# A helical minibinder on the surface of an SRPBCC protein

The binder covers a largely helical surface of an SRPBCC family protein from Microbacteriaceae. Aromatic and aliphatic side chains line this surface, with loops alongside and a cluster of charges at one end.

Target: MHTAERRIAVSPAVVVRVLSDARSLAAWNPALGPIRPADARVVVGRPYRTVIRGFLPAVVTFTRVDETAVEYRLEGAGAQETGRWLIDRTADGASVVTHAFEHAGALLVVFRRAFVLVADWRLERLDHEARALVA

Starting binder, with 74 residues and two helices: SLRELRREYRRLDEEEDAALAAARAELERARKRFGKRAERALRAVDRLSRAKDRIRDWVEEQFDESERLRAEEQ

Nothing here has been assayed: all structures and effects on binding are a model's predictions.

## The second helix and the Arg113 edge

The first variant, Arg54Lys + Gln62Lys + Glu72Ala + Glu73Asp, is predicted to underperform the starting design. Originally, binder Arg54 rests on target Phe55, Gln62 hydrogen-bonds to target Arg125, Glu72 grazes target His128, and Glu73 pairs with target Arg131. Lysine at 62 might repel Arg125, but the variant cannot be placed reliably, and no single mutation can be blamed.

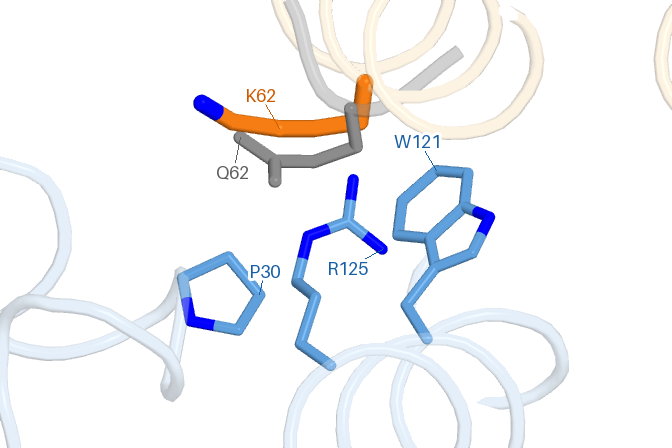
Gln62Lys beside target Pro30, Trp121 and Arg125, with the old side chain gray, the new orange and target residues blue. Throughout, dashed lines are the polar contacts of just the one model drawn; a bond that most other predictions lack is treated as absent in the text.

With Leu12Tyr, in the first helix, binding is expected to increase. Leucine only brushes target Arg113, whereas tyrosine lies against it, and binder Tyr9 now meets target Ala114. An aromatic ring suits arginine's flat, charged end, which may outweigh the loss of binder Glu16's salt bridge to Arg113 and of a hydrogen bond from binder Ser66. Tyr12 is kept.

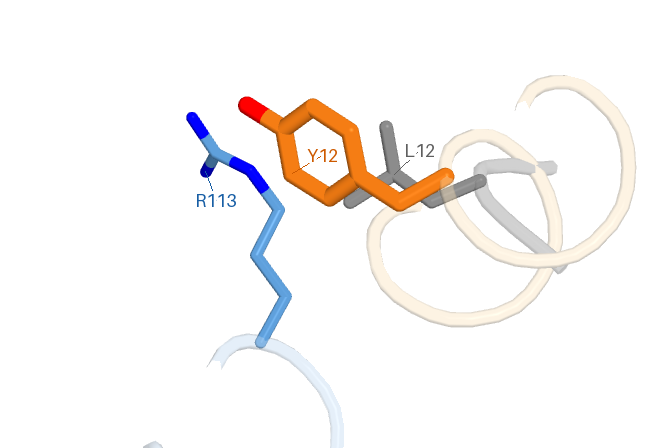
Leu12Tyr beside target Arg113.

Trp58Tyr reads as a large loss for predicted binding. This second-helix tryptophan hydrogen-bonds to the backbone of target Pro30 and nestles among target Arg53, Val118 and Trp121. The smaller tyrosine plausibly cannot do both jobs, and in this background no dependable complex emerges. Trp58 stays.

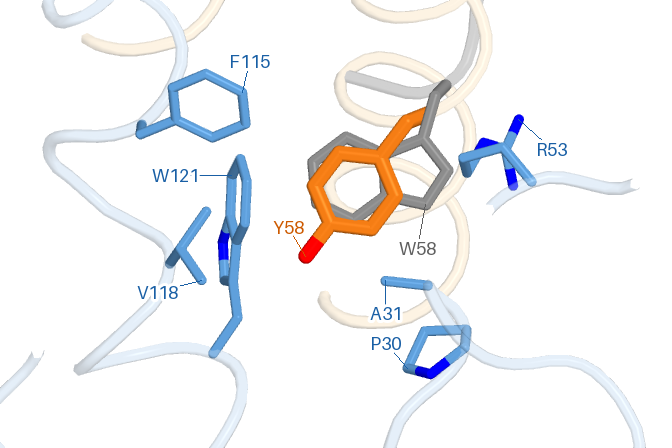
Trp58Tyr among target Pro30, Arg53, Val118 and Trp121.

## The nonpolar stretch from Phe111 to Trp121

For modelled binding, Glu16Met is beneficial. In the best design so far, this first-helix glutamate has no lasting partner. Methionine reaches target Phe111, while binder Tyr12 adds contact with target Ala114. A flexible, nonpolar chain probably covers the phenyl ring better than a carboxylate can. Met16 is carried forward.

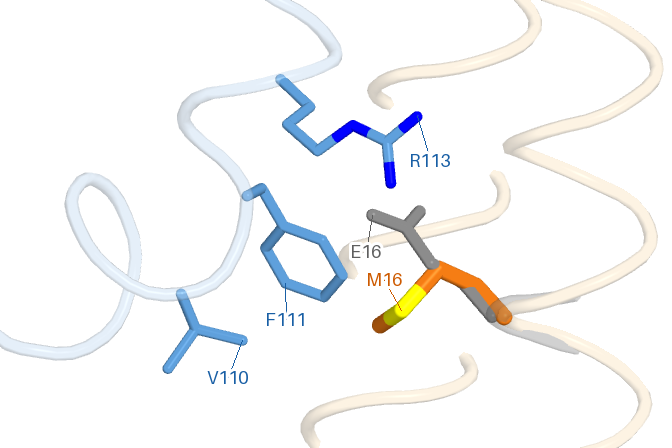
Glu16Met near target Val110, Phe111 and Arg113.

Ile55Ala is a large predicted loss and is dropped. From the second helix, isoleucine spans target Phe111 and Phe115, but alanine reaches only Phe111. Binder Val59 gains target Ala114, yet binder Tyr12 loses it and Met16 leaves Phe111. Removing bulk here appears to loosen the packing of both helices.

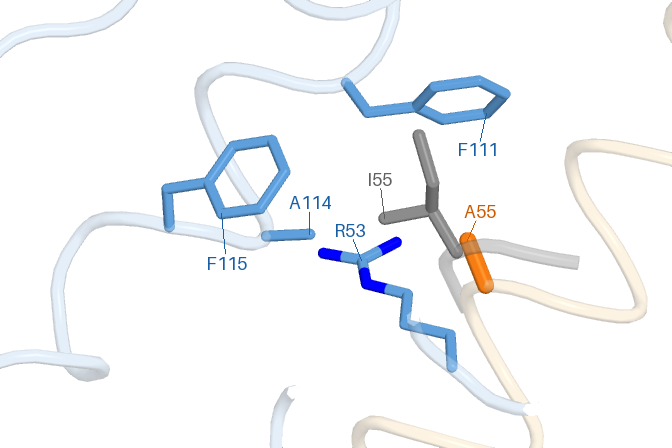
Ile55Ala beside target Phe111, Ala114 and Phe115.

The binder carrying Leu5Ile + Tyr9Ile + Ala51Arg + Gln62Phe is computed to fall far behind the best design so far and is discarded. Beforehand, Leu5 touches target Leu117, Tyr9 touches target Ala114, and Ala51 sits near target Leu107 and Phe111. Arginine could crowd that nonpolar spot, and phenylalanine cannot reproduce Gln62's side-chain hydrogen bond to target Arg125. Without a trustworthy bound structure, both remain conjectures.

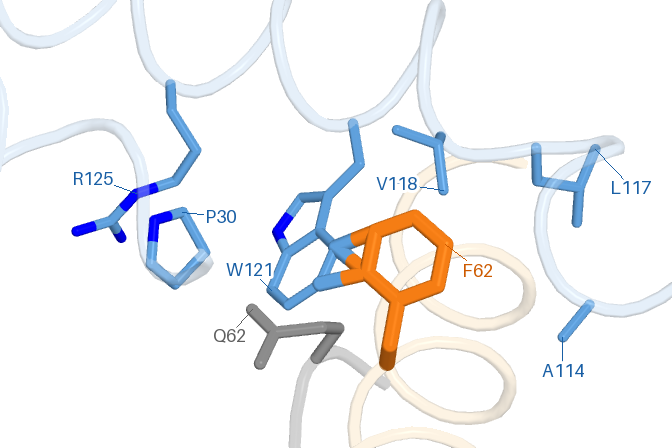
Gln62Phe near target Pro30, Trp121 and Arg125.

With Tyr12Pro + Ala51Glu + Trp58Tyr, binding is expected to drop sharply. Proline removes the ring lying on target Arg113 and Ala114 and tends to break helices, glutamate brings charge near target Phe111, and tyrosine repeats an earlier loss. The complex is too uncertain to separate these effects, and none of the mutations is kept.

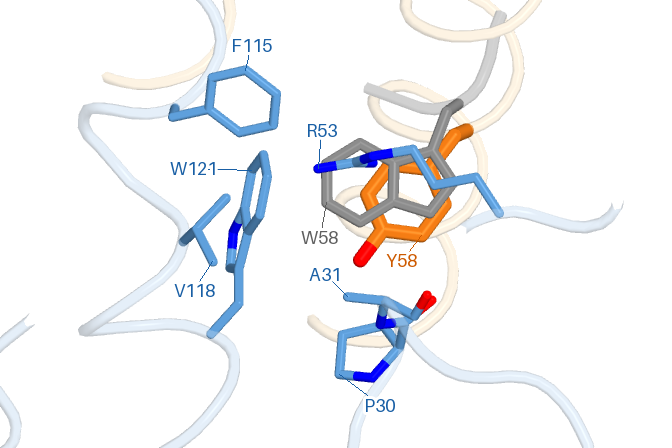
Trp58Tyr with target Pro30, Ala31, Arg53 and Trp121.

Leu5Phe + Ile55Leu + Phe63Leu looks like a non-event for predicted binding. Phe5 extends from target Leu117 to Val116 and Trp121, and Leu55 holds target Phe111 and Phe115 while adding target Phe55 and Ala114. Leu63, however, gives up target Leu117. Gains and losses may cancel, and the variant is set aside.

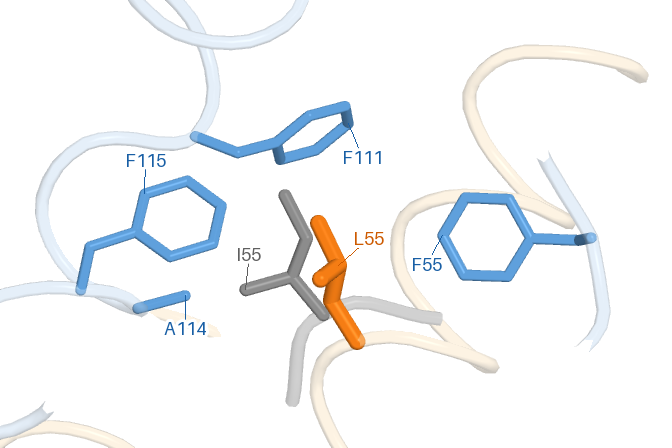
Binder Ile55Leu among target Phe55, Phe111, Ala114 and Phe115.

For computed binding, Ile55Trp is strongly detrimental. Isoleucine fits against target Phe111 and Phe115, while the tryptophan variant finds no convincing placement. Taken with alanine and leucine, this suggests a space sized for a medium aliphatic side chain. Ile55 remains.

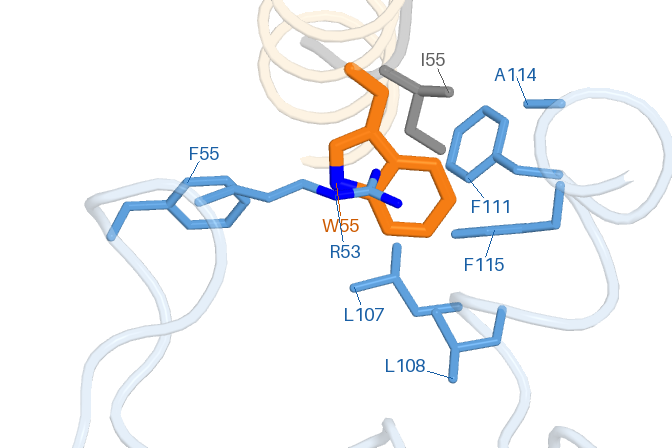
Ile55Trp amid target Leu107, Leu108, Phe111 and Phe115.

The reversion Tyr12Leu is a large loss in the model. Leucine still meets target Arg113 but no longer Ala114, and a restored hydrogen bond from binder Ser66 to target Arg125 does not compensate. The broader ring seems to matter, and Tyr12 stays.

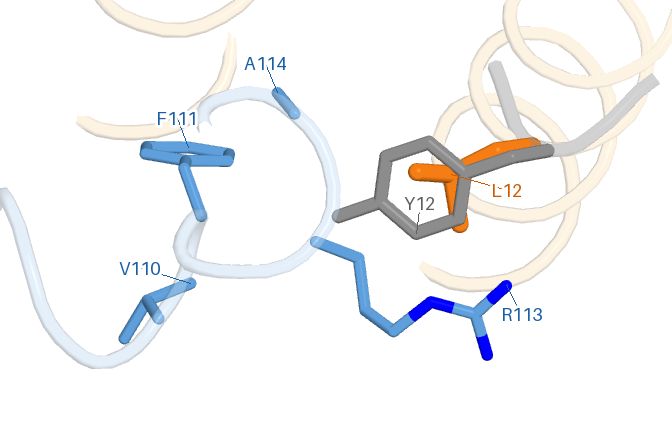
Tyr12Leu beside target Arg113 and Ala114.

## The charged end around Arg131

Carrying Glu73Ile near its C-terminus, the binder is predicted to match the best design so far. Glutamate's hydrogen bond to target His128 and salt bridge to target Arg131 disappear, and isoleucine finds no stable partner. Elsewhere, binder Glu15 pairs with target Arg113. The mutation is not adopted.

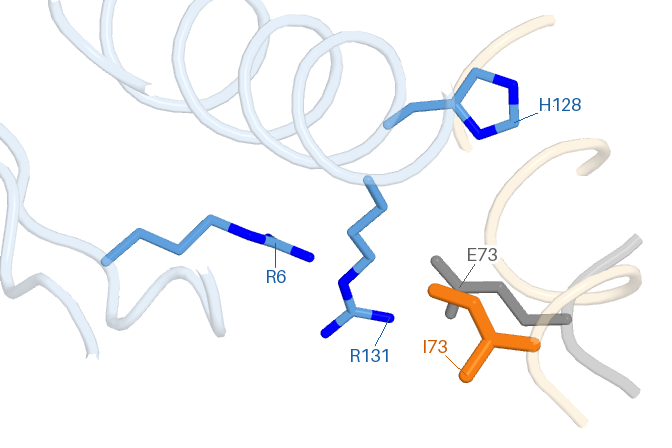
Glu73Ile near target Arg6, His128 and Arg131.

With Glu73Ser, binding is expected to stay level. Serine gives up the same bonds and merely skims target Arg131. Water competes well for exposed charges, which may explain why this salt bridge counts for little. Glu73 is left in place.

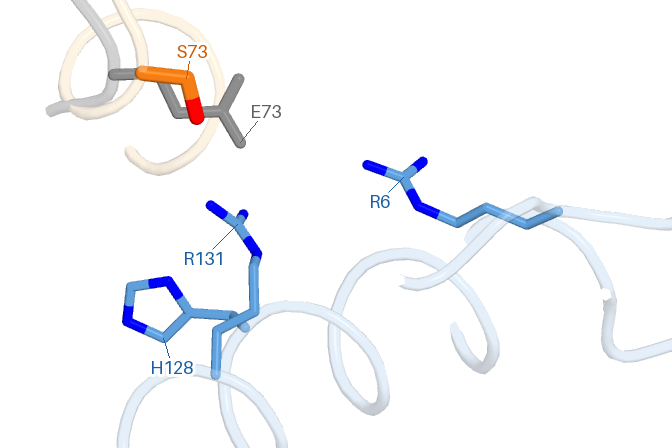
Glu73Ser near target Arg6, His128 and Arg131.

## The flank at target Phe55 and Pro30

Arg54Val emerges as a gain for predicted binding and is kept. Both side chains lean from the second helix onto target Phe55, and binder Glu15 gains a salt bridge to target Arg113. The contacts do not clearly explain the gain, though removing a positive charge near target Arg53 could help.

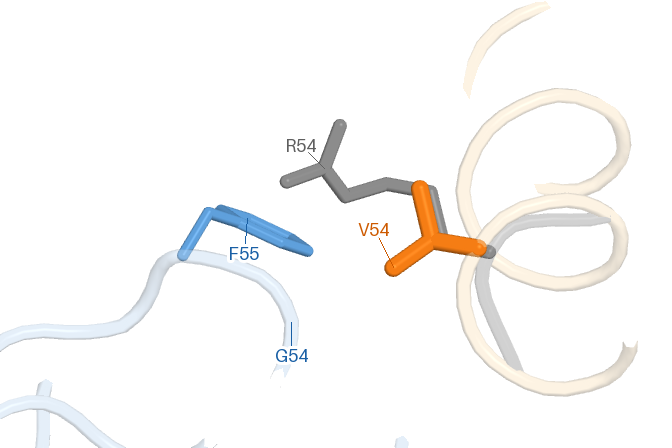
Binder Arg54Val beside target Gly54 and Phe55.

For modelled binding, Leu5Gln + Arg56Phe + Trp58Tyr + Glu73Arg is beneficial. Gln5 still touches target Leu117, and Phe56 grazes target Phe111 and Ala114 where arginine had no regular contact. Tyr58 lies against target Pro30, Ala31 and Arg53, without tryptophan's hydrogen bond or its reach to Trp121. Arg73 approaches the like charges of target Arg6 and Arg131.

Meanwhile, binder Leu20 joins in covering Phe111, and binder Tyr9 hydrogen-bonds to the backbone of Ala114. All four mutations are carried forward, with credit assignable to none alone. Since Trp58Tyr by itself fares badly, its cost apparently depends on the surrounding sequence.

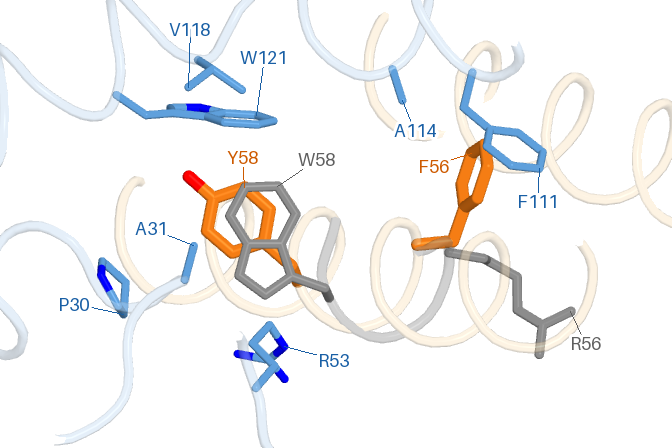
Trp58Tyr and Arg56Phe with target Pro30, Ala31, Arg53, Phe111 and Ala114.

## The first helix and target Ala114

Glu4Asp is predicted to be binding-neutral. Neither acid holds on to the target, so shortening this side chain near the binder's N-terminus presumably changes little. The best design so far stands.

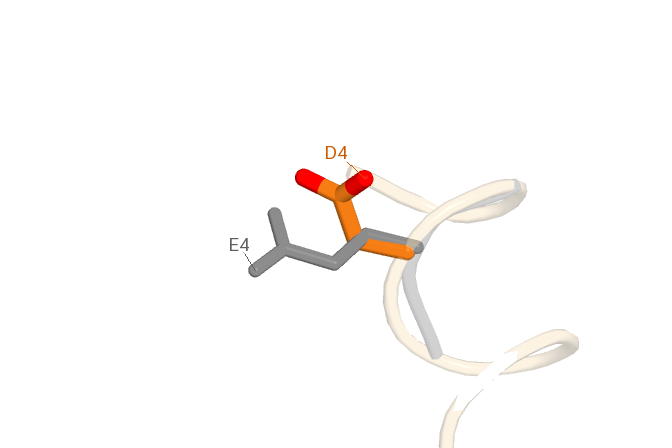
Glu4Asp, with no target residue near enough to draw.

The binder carrying Glu4Asp + Tyr9Leu + Asp13Arg is computed to outperform the best design so far, and all three mutations are kept. Positions 4 and 13 have no persistent target contact before or after. Leu9 still touches target Ala114 but lacks tyrosine's hydrogen bond and its contact with target Leu117. Binder Tyr12 now hydrogen-bonds to the backbone of target Val110, and binder Val59 meets Ala114. The helices may seat better, though the responsible mutation is not isolated.

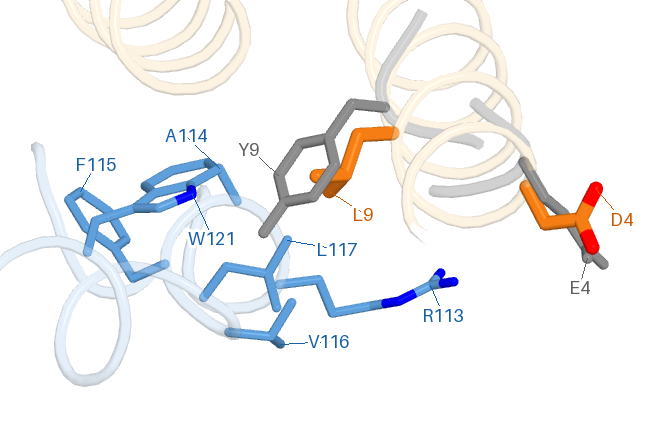
Tyr9Leu and Glu4Asp with target Arg113, Ala114 and Leu117.

## The patch at Ala106 and Leu107

With Leu48Gln, binding is expected to decrease steeply. This second-helix leucine fits against target Ala106, Leu107, Val110 and Phe111. Glutamine hydrogen-bonds to the Ala106 backbone but loses Val110, and binder Leu20 slips off Phe111. The new bond probably cannot repay the cost of placing an amide among nonpolar groups, and Leu48 is retained.

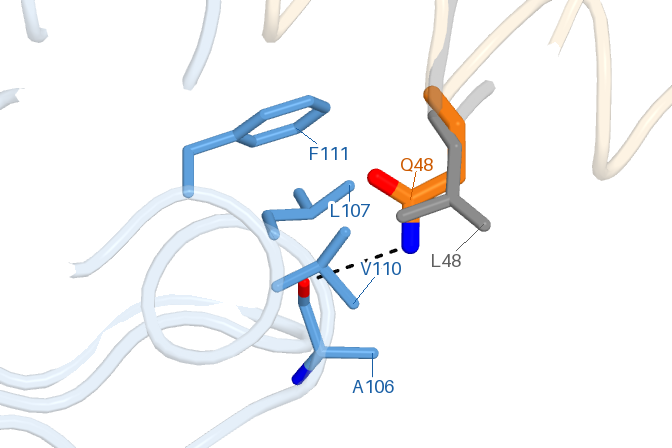
Leu48Gln among target Ala106, Leu107, Val110 and Phe111.

## The whole interface

The best design overall is Glu4Asp + Leu5Gln + Tyr9Leu + Leu12Tyr + Asp13Arg + Glu16Met + Arg54Val + Arg56Phe + Trp58Tyr + Glu73Arg. Its interface is modelled with confidence, and it is predicted to bind far better than the starting design.

Final sequence: SLRDQRRELRRYREEMDAALAAARAELERARKRFGKRAERALRAVDRLSRAKDVIFDYVEEQFDESERLRAERQ

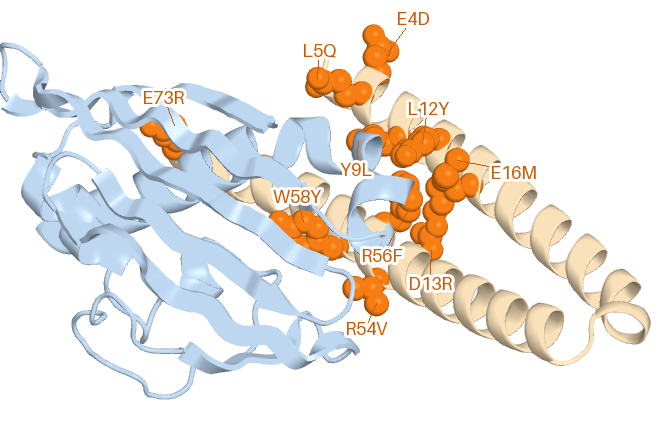
The final complex, with the target pale blue, the binder pale orange and side chains that differ from the start as orange spheres.

The predictions favor nonpolar cover for target Phe111 from both binder helices: methionine at 16, leucine at 48 and a medium aliphatic residue at 55. They also favor tyrosine at 12, against target Arg113 and Ala114, and valine over arginine at 54. Beside target Pro30, binder position 58 is safest as tryptophan, with tyrosine succeeding only alongside other changes. Binder Gln62 retains its hydrogen bond to target Arg125, although its contribution is never tested alone.

Binder position 73 tolerates very different side chains, so its salt bridge seems a low priority. The changes the predictions warn against lie in the nonpolar core: a very small or very bulky residue at 55, a polar amide at 48, or loss of the ring at 12.